The target is bacterial 5-hydroxyisourate hydrolase.

Target sequence: MNKLSCHVLDTSNGHPAANIVVKLFRLGSFECLAEETTNADGRAVFEGITLDKHNFTLRFLVQPYCEEQFGSSFFPMIDVHFTVADERNYHIPLLLSPYSYSSYRGS

Starting minibinder: GAKEYTERLLELLRRFRRYERQVGGLTASQRRELDEQIRLIVDFWYVAFDGGDDEEFERLKRKYRDFERRFERVEEEFRRAQ

Backbone model:
């Protein structure tokens, strides 16, 4: 069973971003397959789920964090879409700042 | 371990951001160094939490030492701009 994890780094202040709710969906589906919350290291791990060969969405509910840390939230949420093509582990970082974000596949 | 390098890089990132605020921006060269630093943080996170091997860790440590030397020059640039 492959493992899916994510990390959130607040690149504006250099701290991991804790307490961000992250939801997992198949792309185009409203069914939440799993929900986790980032810990003090900014990490959330999705265990006990089946990642078949599909397109998925991680939805980062960043608004409470952004309101507290930045004073407002430009992004209501951030969706990162990714493809599972094999049975390897997947790691999705979110690099967050007040008016931008980036992600890429962690190796 | 790799987590300790992440913490060191995060401290440097916080310092980089303080300089940026004090000067009011970054040059193109400084922006590239910031981007590389952030990439390096993520790479060390991968090794710390998702099981990179010793060879990968040694490679990242070399990249860290190279970045650290360049960061000294970045700090000098900021001091001159203040």
């Amino acid at each position: 069973m492959n493992k899916l994890s994510c990390h959130v780094l607040d690149t504006s202040n250099g701290h991991p971003a804790a307490n961000i709710v992250v939801k997992l969906f198949r792309l185009g589906s409203f069914e939440c397959l799993a929900e986790e919350t980032t810990n003090a290291d900014g990490r959330a791990v999705f265990e006990g789920i089946t990642l078949d060969k599909h397109n998925f969405t991680l939805r980062f509910l960043v608004q409470p964090y952004c309101e507290e840390q930045f004073g407002s939230s430009f992004f209501p949420m951030i969706d990162v879409h990714f493809t599972v093509a094999d049975e390897r582990n997947y790691h999705i970082p979110l690099l967050l700042s007040p008016y931008s974000y980036s992600s890429y596949r962690g190796s | 371990g790799a987590k300790e390098y992440t913490e060191r890089l995060l401290e440097l990132l916080r310092r980089f951001r303080r300089y940026e605020r004090q000067v009011g921006g970054l040059t193109a060269s400084q922006r590239r160094e910031l981007d590389e630093q952030i990439r390096l943080i993520v790479d060390f996170w991968y090794v710390a939490f998702d099981g990179g091997d010793d060879e990968e860790f040694e490679r990242l440590k070399r990249k860290y030492r190279d970045f650290e030397r360049r960061f000294e020059r970045v700090e000098e640039e900021f001091r001159r701009a203040q």

All structures and binding outcomes here are computed predictions, not experimental measurements.

## Variant 1

What happens when the binder's second helix takes two edits, Val42 to Met and Asp50 to Glu?

Predicted affinity is about the same, so the starting design remains the baseline. Met42 keeps valine's contacts with target Pro93 and Tyr104 and adds Leu9 and Leu95. Glu50 still bonds to target Ser5 and Arg43 but gives up Lys3 and His91, and binder Phe49 loses its backbone hydrogen bond to target Arg43. Gains and losses may cancel.

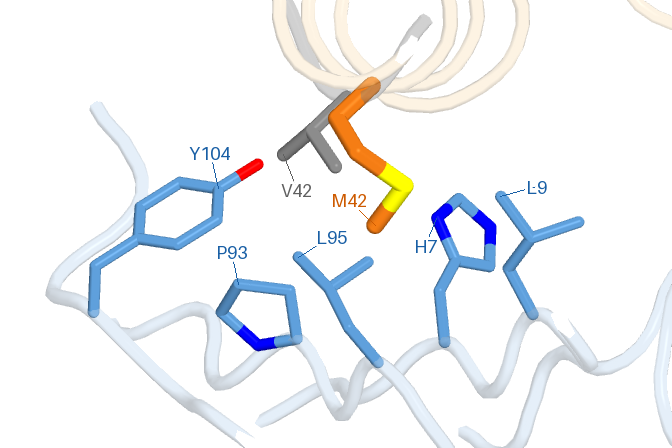
Val42 to Met, with the old side chain gray, the new one orange, and target His7, Leu9, Pro93, Leu95 and Tyr104 blue. Each close-up shows one of several predicted models, with close polar atoms joined by dashes; the text goes by what most predictions agree on, which may be fewer bonds.

## Variant 2

What if Asp50 to Glu is paired with Ile38 to Ala, also in helix 2?

This pair is expected to enhance affinity and becomes the baseline. The smaller Ala38 leaves target Thr11 but stays against Leu95, while Glu50 again bonds to target Ser5 and Arg43. Binder Arg39 gains a backbone hydrogen bond to target Tyr104, and binder Trp45 reaches target Pro16. The helix may settle more snugly, though neither edit can take sole credit.

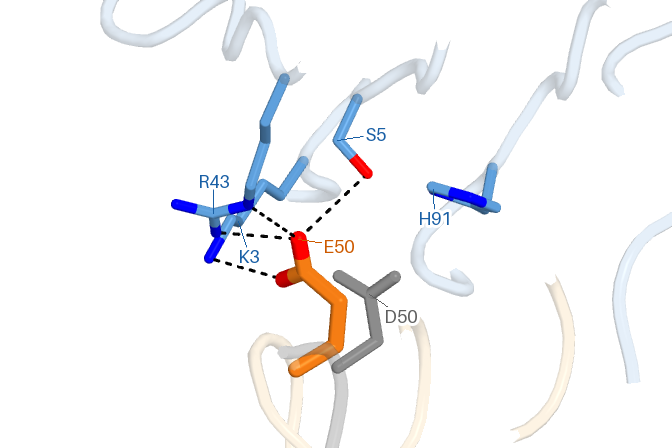
Asp50 to Glu beside target Lys3, Ser5, Arg43 and His91.

## Variant 3

How does the binder fare with Arg21 to Gly in helix 1 and Ala38 to Ser in helix 2?

It is expected to be a far weaker binder, and both edits are dropped. In the baseline, Arg21 only grazes target Ser12, and Ala38 rests on target Leu95. The variant cannot be placed reliably, so its contacts are unknown. Both new residues favor helices less than the old ones, which may unsettle the fold.

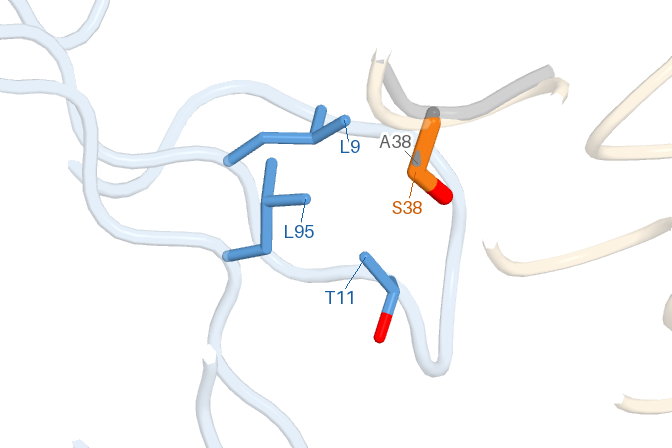
Ala38 to Ser near target Leu9, Thr11 and Leu95.

## Variant 4

What does Asp43 to Asn do in helix 2?

The edit is predicted to be severely damaging, so Asp43 stays. It lies at the fringe of target Tyr104, Gly106 and Ser107, and with Asn no dependable bound arrangement emerges. The side chains are similar in size, which suggests that the charge matters, but such light contacts do not explain why.

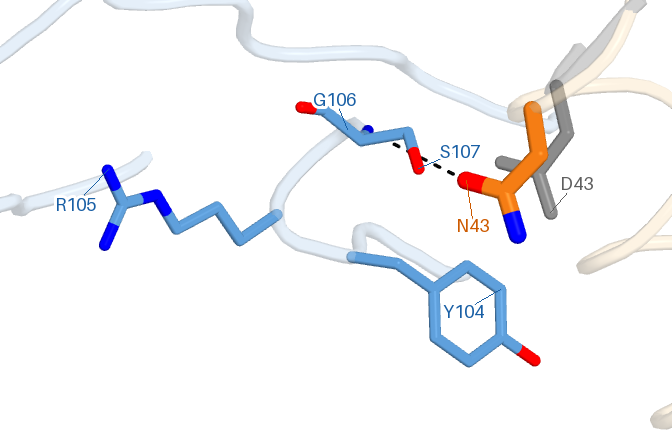
Asp43 to Asn near target Tyr104, Arg105, Gly106 and Ser107.

## Variant 5

What follows from Ala38 to Ile together with Tyr46 to Gln, both in helix 2?

The modelled interaction gets weaker, and the baseline stands. Ile38 regains target Thr11, while Gln46 trades tyrosine's contact with target His91 for a hydrogen bond to the Gly106 backbone. Despite some gains elsewhere, binder Trp45 loses target Val8 and Pro16, and binder Phe49 loses target Asp41. Either edit could be disturbing this aromatic packing.

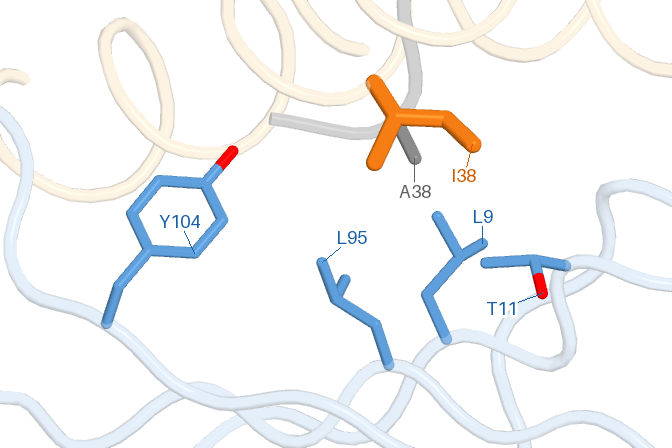
Ala38 to Ile among target Leu9, Thr11, Leu95 and Tyr104.

## Variant 6

What about Arg39 to Gln in helix 2 with Glu56 to His in helix 3?

Together they are expected to reduce affinity sharply, and neither is kept. Arg39 lies against target Tyr104 and bonds to it through the binder's backbone, while Glu56 hydrogen-bonds to target Ser107. The variant has no trustworthy position on the target, so it is unclear which change matters more.

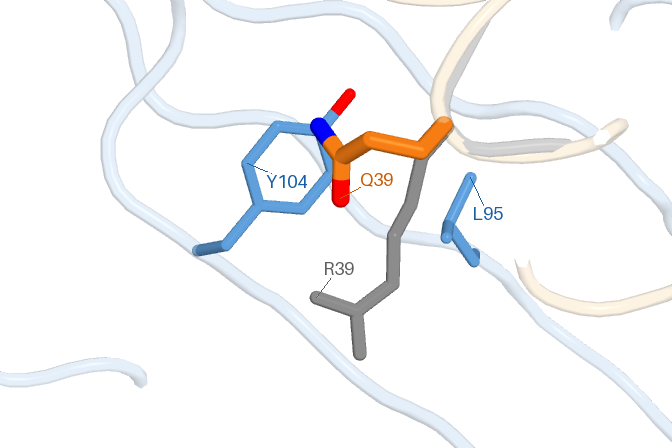
Arg39 to Gln, laid onto the baseline's pose, beside target Leu95 and Tyr104.

## Variant 7

How do Leu10 to Met in helix 1 and Val42 to Met in helix 2 affect binding?

The combination is predicted to be advantageous and becomes the baseline. Where Leu10 only brushes target Leu9 and Gly14, Met10 settles against Gly14 and Pro16. Met42 extends beyond target Pro93 and Tyr104 to His7, Leu9 and Leu95. Long, flexible, nonpolar side chains plausibly fit these strands better, although Met42 brings no net gain in variant 1 and cannot be credited alone.

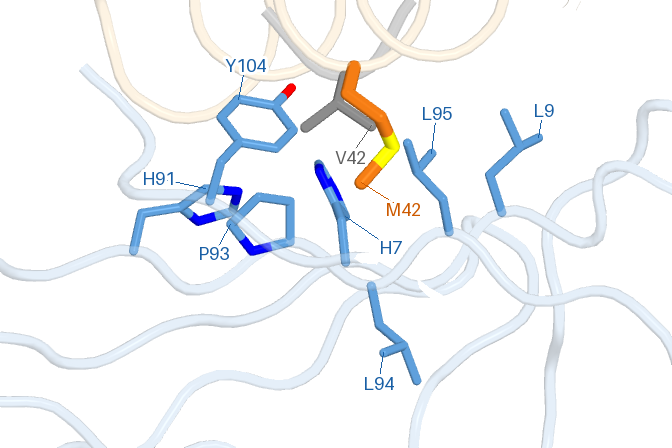
Val42 to Met facing target His7, Leu9, Pro93, Leu95 and Tyr104.

## Variant 8

What comes of the neighboring helix 1 edits Leu13 to Ile and Arg14 to Lys?

The modelled interaction gets much weaker, so both are discarded. Ile13 makes firmer contact with target Gly14 than leucine does. Lys14 stays against target His15 and bonds to it, but loses arginine's hydrogen bond to the Gly14 backbone. That loss, or isoleucine's lower preference for helices, may be responsible.

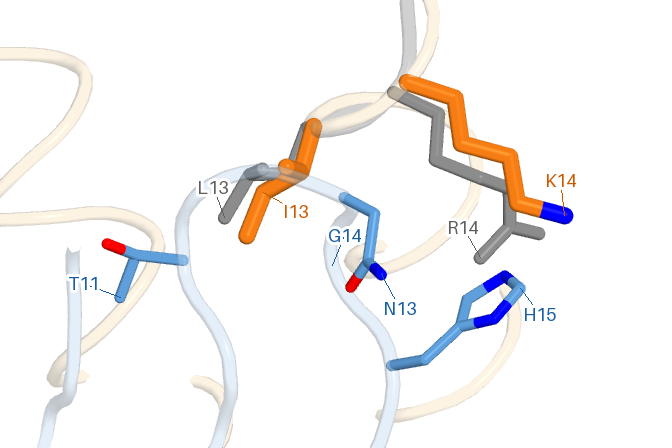
Leu13 to Ile and Arg14 to Lys beside target Thr11, Asn13, Gly14 and His15.

## Variant 9

What if Met42 to Val and Glu50 to Asp restore two starting residues in helix 2?

The reversal is expected to reduce affinity, so Met42 and Glu50 remain. Val42 falls short of target His7 and Leu9. Asp50 bonds to target Ser5, Arg43 and His91 but lacks glutamate's salt bridge to target Lys3. Longer reach seems useful in this baseline, at one position or both.

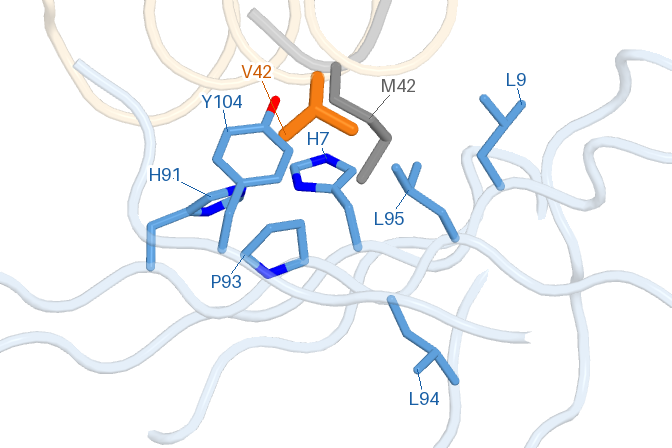
Met42 to Val facing target His7, Leu9, Pro93, Leu95 and Tyr104.

## Variant 10

How does helix 2 take Met42 to Leu with Tyr46 to Asp?

The variant is expected to be a much weaker binder and is set aside. Leu42 retains methionine's partners except target His7. Asp46 still touches target His91 and bonds to the Ser107 backbone, but loses the ring's packing against Ser107. Placing a small charged group where a broad aromatic one sits may be costly, though the edits are not tested separately.

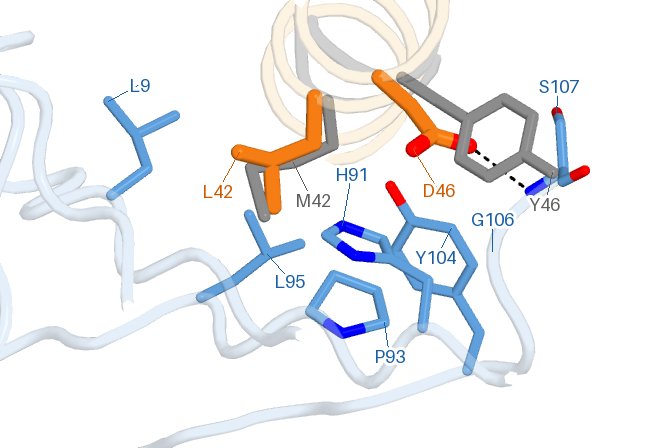
Met42 to Leu and Tyr46 to Asp near target Leu9, His91, Pro93, Tyr104 and Ser107.

## Variant 11

What is the effect of Trp45 to Met in helix 2?

It is predicted to be tolerated, with about the same affinity, and the baseline keeps Trp45. Both side chains lie against target His7, suggesting that a sizeable nonpolar group can serve here without an aromatic ring.

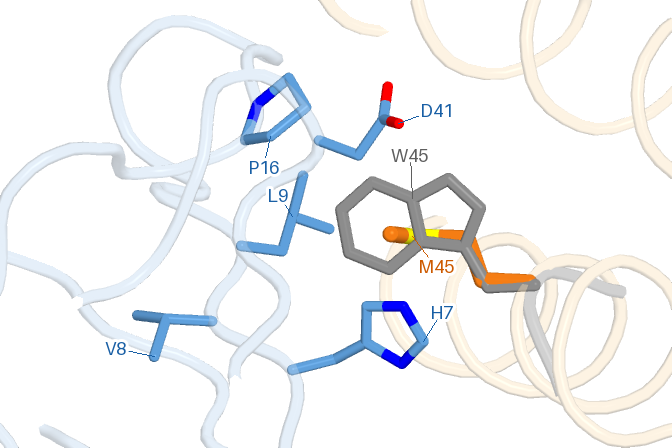
Trp45 to Met near target His7, Val8, Leu9, Pro16 and Asp41.

## Variant 12

And Tyr46 to Gly, one position along?

This edit is expected to reduce affinity and is not kept. Tyr46 contacts target His91 and Ser107 and bonds to the latter's backbone, whereas glycine makes no lasting contact. Binder Asp43 also loses a hydrogen bond to target Tyr104. Lost packing and a more flexible helix could both contribute.

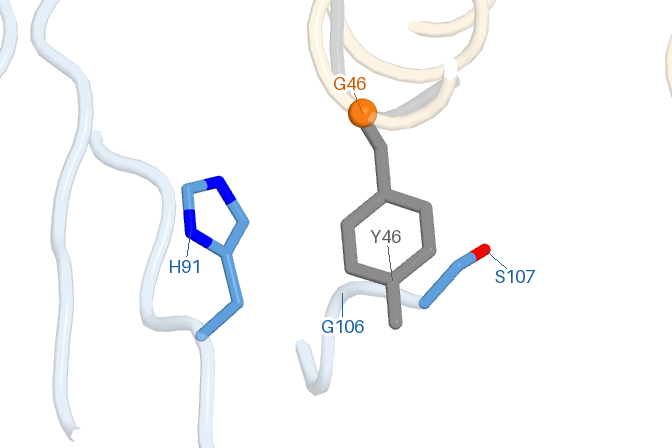
Tyr46 to Gly beside target His91, Gly106 and Ser107.

## Variant 13

What does Thr6 to Ala do in helix 1?

The modelled interaction gets much stronger, making this the new baseline. Neither residue touches the target consistently. Elsewhere, binder Lys3 gains a salt bridge to target Asp41 and the binder's Phe49 backbone bonds to target Arg43, while binder Asp43 loses its bond to target Tyr104. The effect appears indirect: alanine favors helices more than threonine does and may steady the fold.

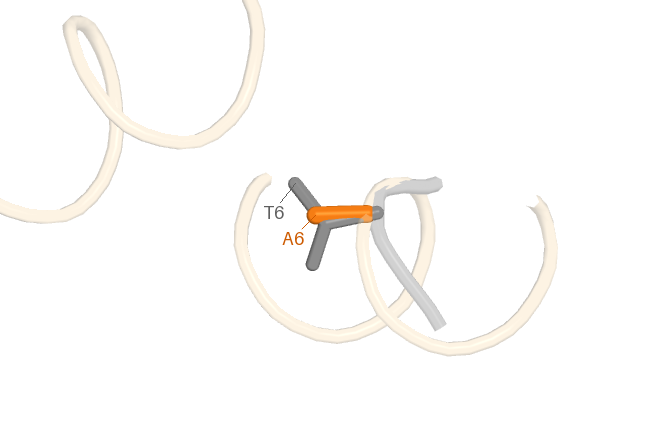
Thr6 to Ala, with no target residue close enough to be drawn.

## Variant 14

How does Glu50 to Trp in helix 2 turn out?

It is predicted to be highly damaging, so Glu50 stays. Trp50 touches target Lys3, Asn89 and His91 and hydrogen-bonds to Ser5 and His91, but cannot replace the salt bridges to target Lys3 and Arg43. Binder Phe49 also loses target His7 and Asp41. Lost charge and added bulk probably outweigh the new contacts.

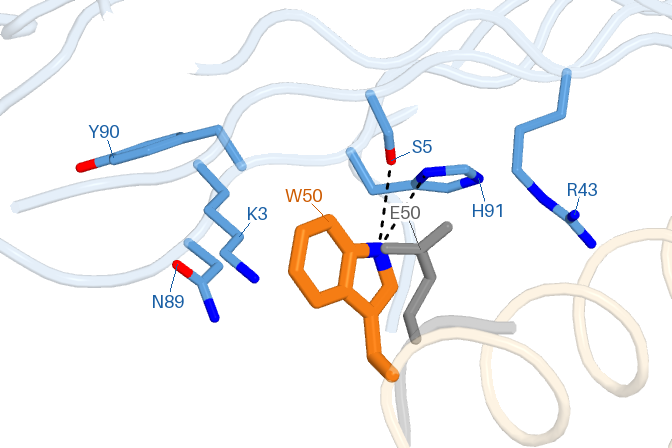
Glu50 to Trp among target Lys3, Ser5, Arg43, Asn89 and His91.

## Variant 15

What happens with Lys3 to Glu and Arg14 to Leu in the binder's first helix?

They are expected to reduce affinity greatly, and the baseline is unchanged. Glu3 puts a negative charge near target Asp41, turning a salt bridge into a likely repulsion. Leu14 touches target Asn13 but gives up His15 and the hydrogen bond to the Gly14 backbone. Binder Met10 also loses target Leu9 and Pro16. Either edit could be loosening this helix's hold.

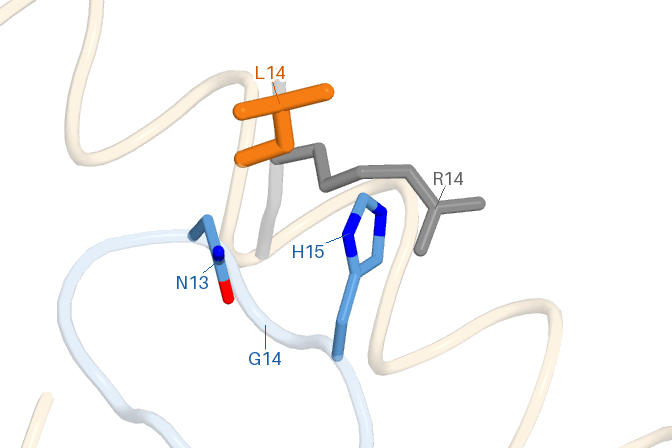
Arg14 to Leu beside target Asn13, Gly14 and His15.

## Variant 16

What do Arg39 to Tyr and Glu50 to Met do in helix 2?

The modelled interaction gets far weaker, and neither edit is adopted. Tyr39 keeps arginine's contacts with target Leu95 and Tyr104 and adds a hydrogen bond to Ser102. Met50 touches target Asn89 and His91 but loses the bonds to target Lys3, Ser5 and Arg43. Given variant 14, the missing negative charge is a likely cause, though Tyr39 may contribute.

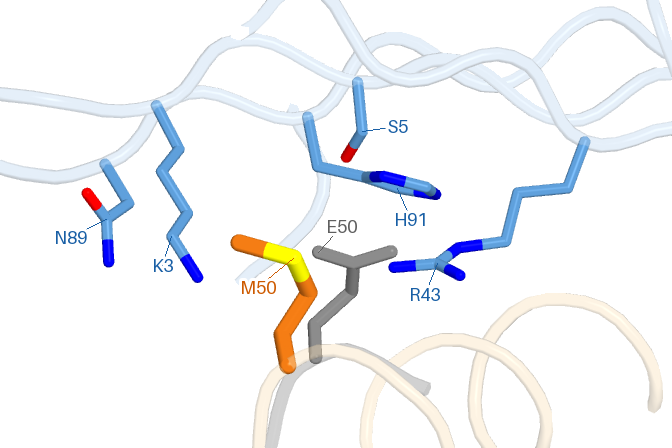
Glu50 to Met among target Lys3, Ser5, Arg43, Asn89 and His91.

## What this target wants

The best design is variant 13, which carries Thr6 to Ala, Leu10 to Met, Ile38 to Ala, Val42 to Met and Asp50 to Glu. It is expected to be a far stronger binder than the start, and its interface is modelled with confidence.

Final sequence: GAKEYAERLMELLRRFRRYERQVGGLTASQRRELDEQARLIMDFWYVAFEGGDDEEFERLKRKYRDFERRFERVEEEFRRAQ

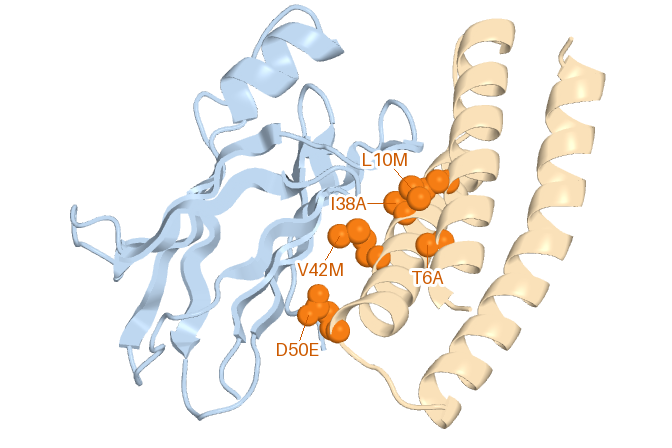
The final complex, with the target pale blue, the binder pale orange and side chains that differ from the start as orange spheres.

The predictions favor a nonpolar center, with binder Met10, Ile41, Met42 and Trp45 covering target His7, Leu9, Pro16, Pro93 and Leu95. Methionine also serves at position 45. Alongside, they favor a small Ala38 against target Leu95 and an aromatic Tyr46 against target His91 and Ser107.

Around this center, they favor matched charges and hydrogen bonds: an acidic residue at binder position 50 facing target Lys3 and Arg43, binder Lys3 facing target Asp41, and binder Arg14 bonding to the target's Gly14 backbone. Binder Arg17 and Phe49 also bond to target Thr11 and Arg43 respectively, though, like Ile41, they are never varied.

The predictions disfavor removing the negative charge at binder position 43 or 50 and stripping the side chain from position 46. Replacing binder Arg14 or Arg39 also looks risky, although that evidence comes only from paired edits. Beyond the direct contacts, they strongly favor alanine over threonine at binder position 6, so residues that may support the helices deserve attention too.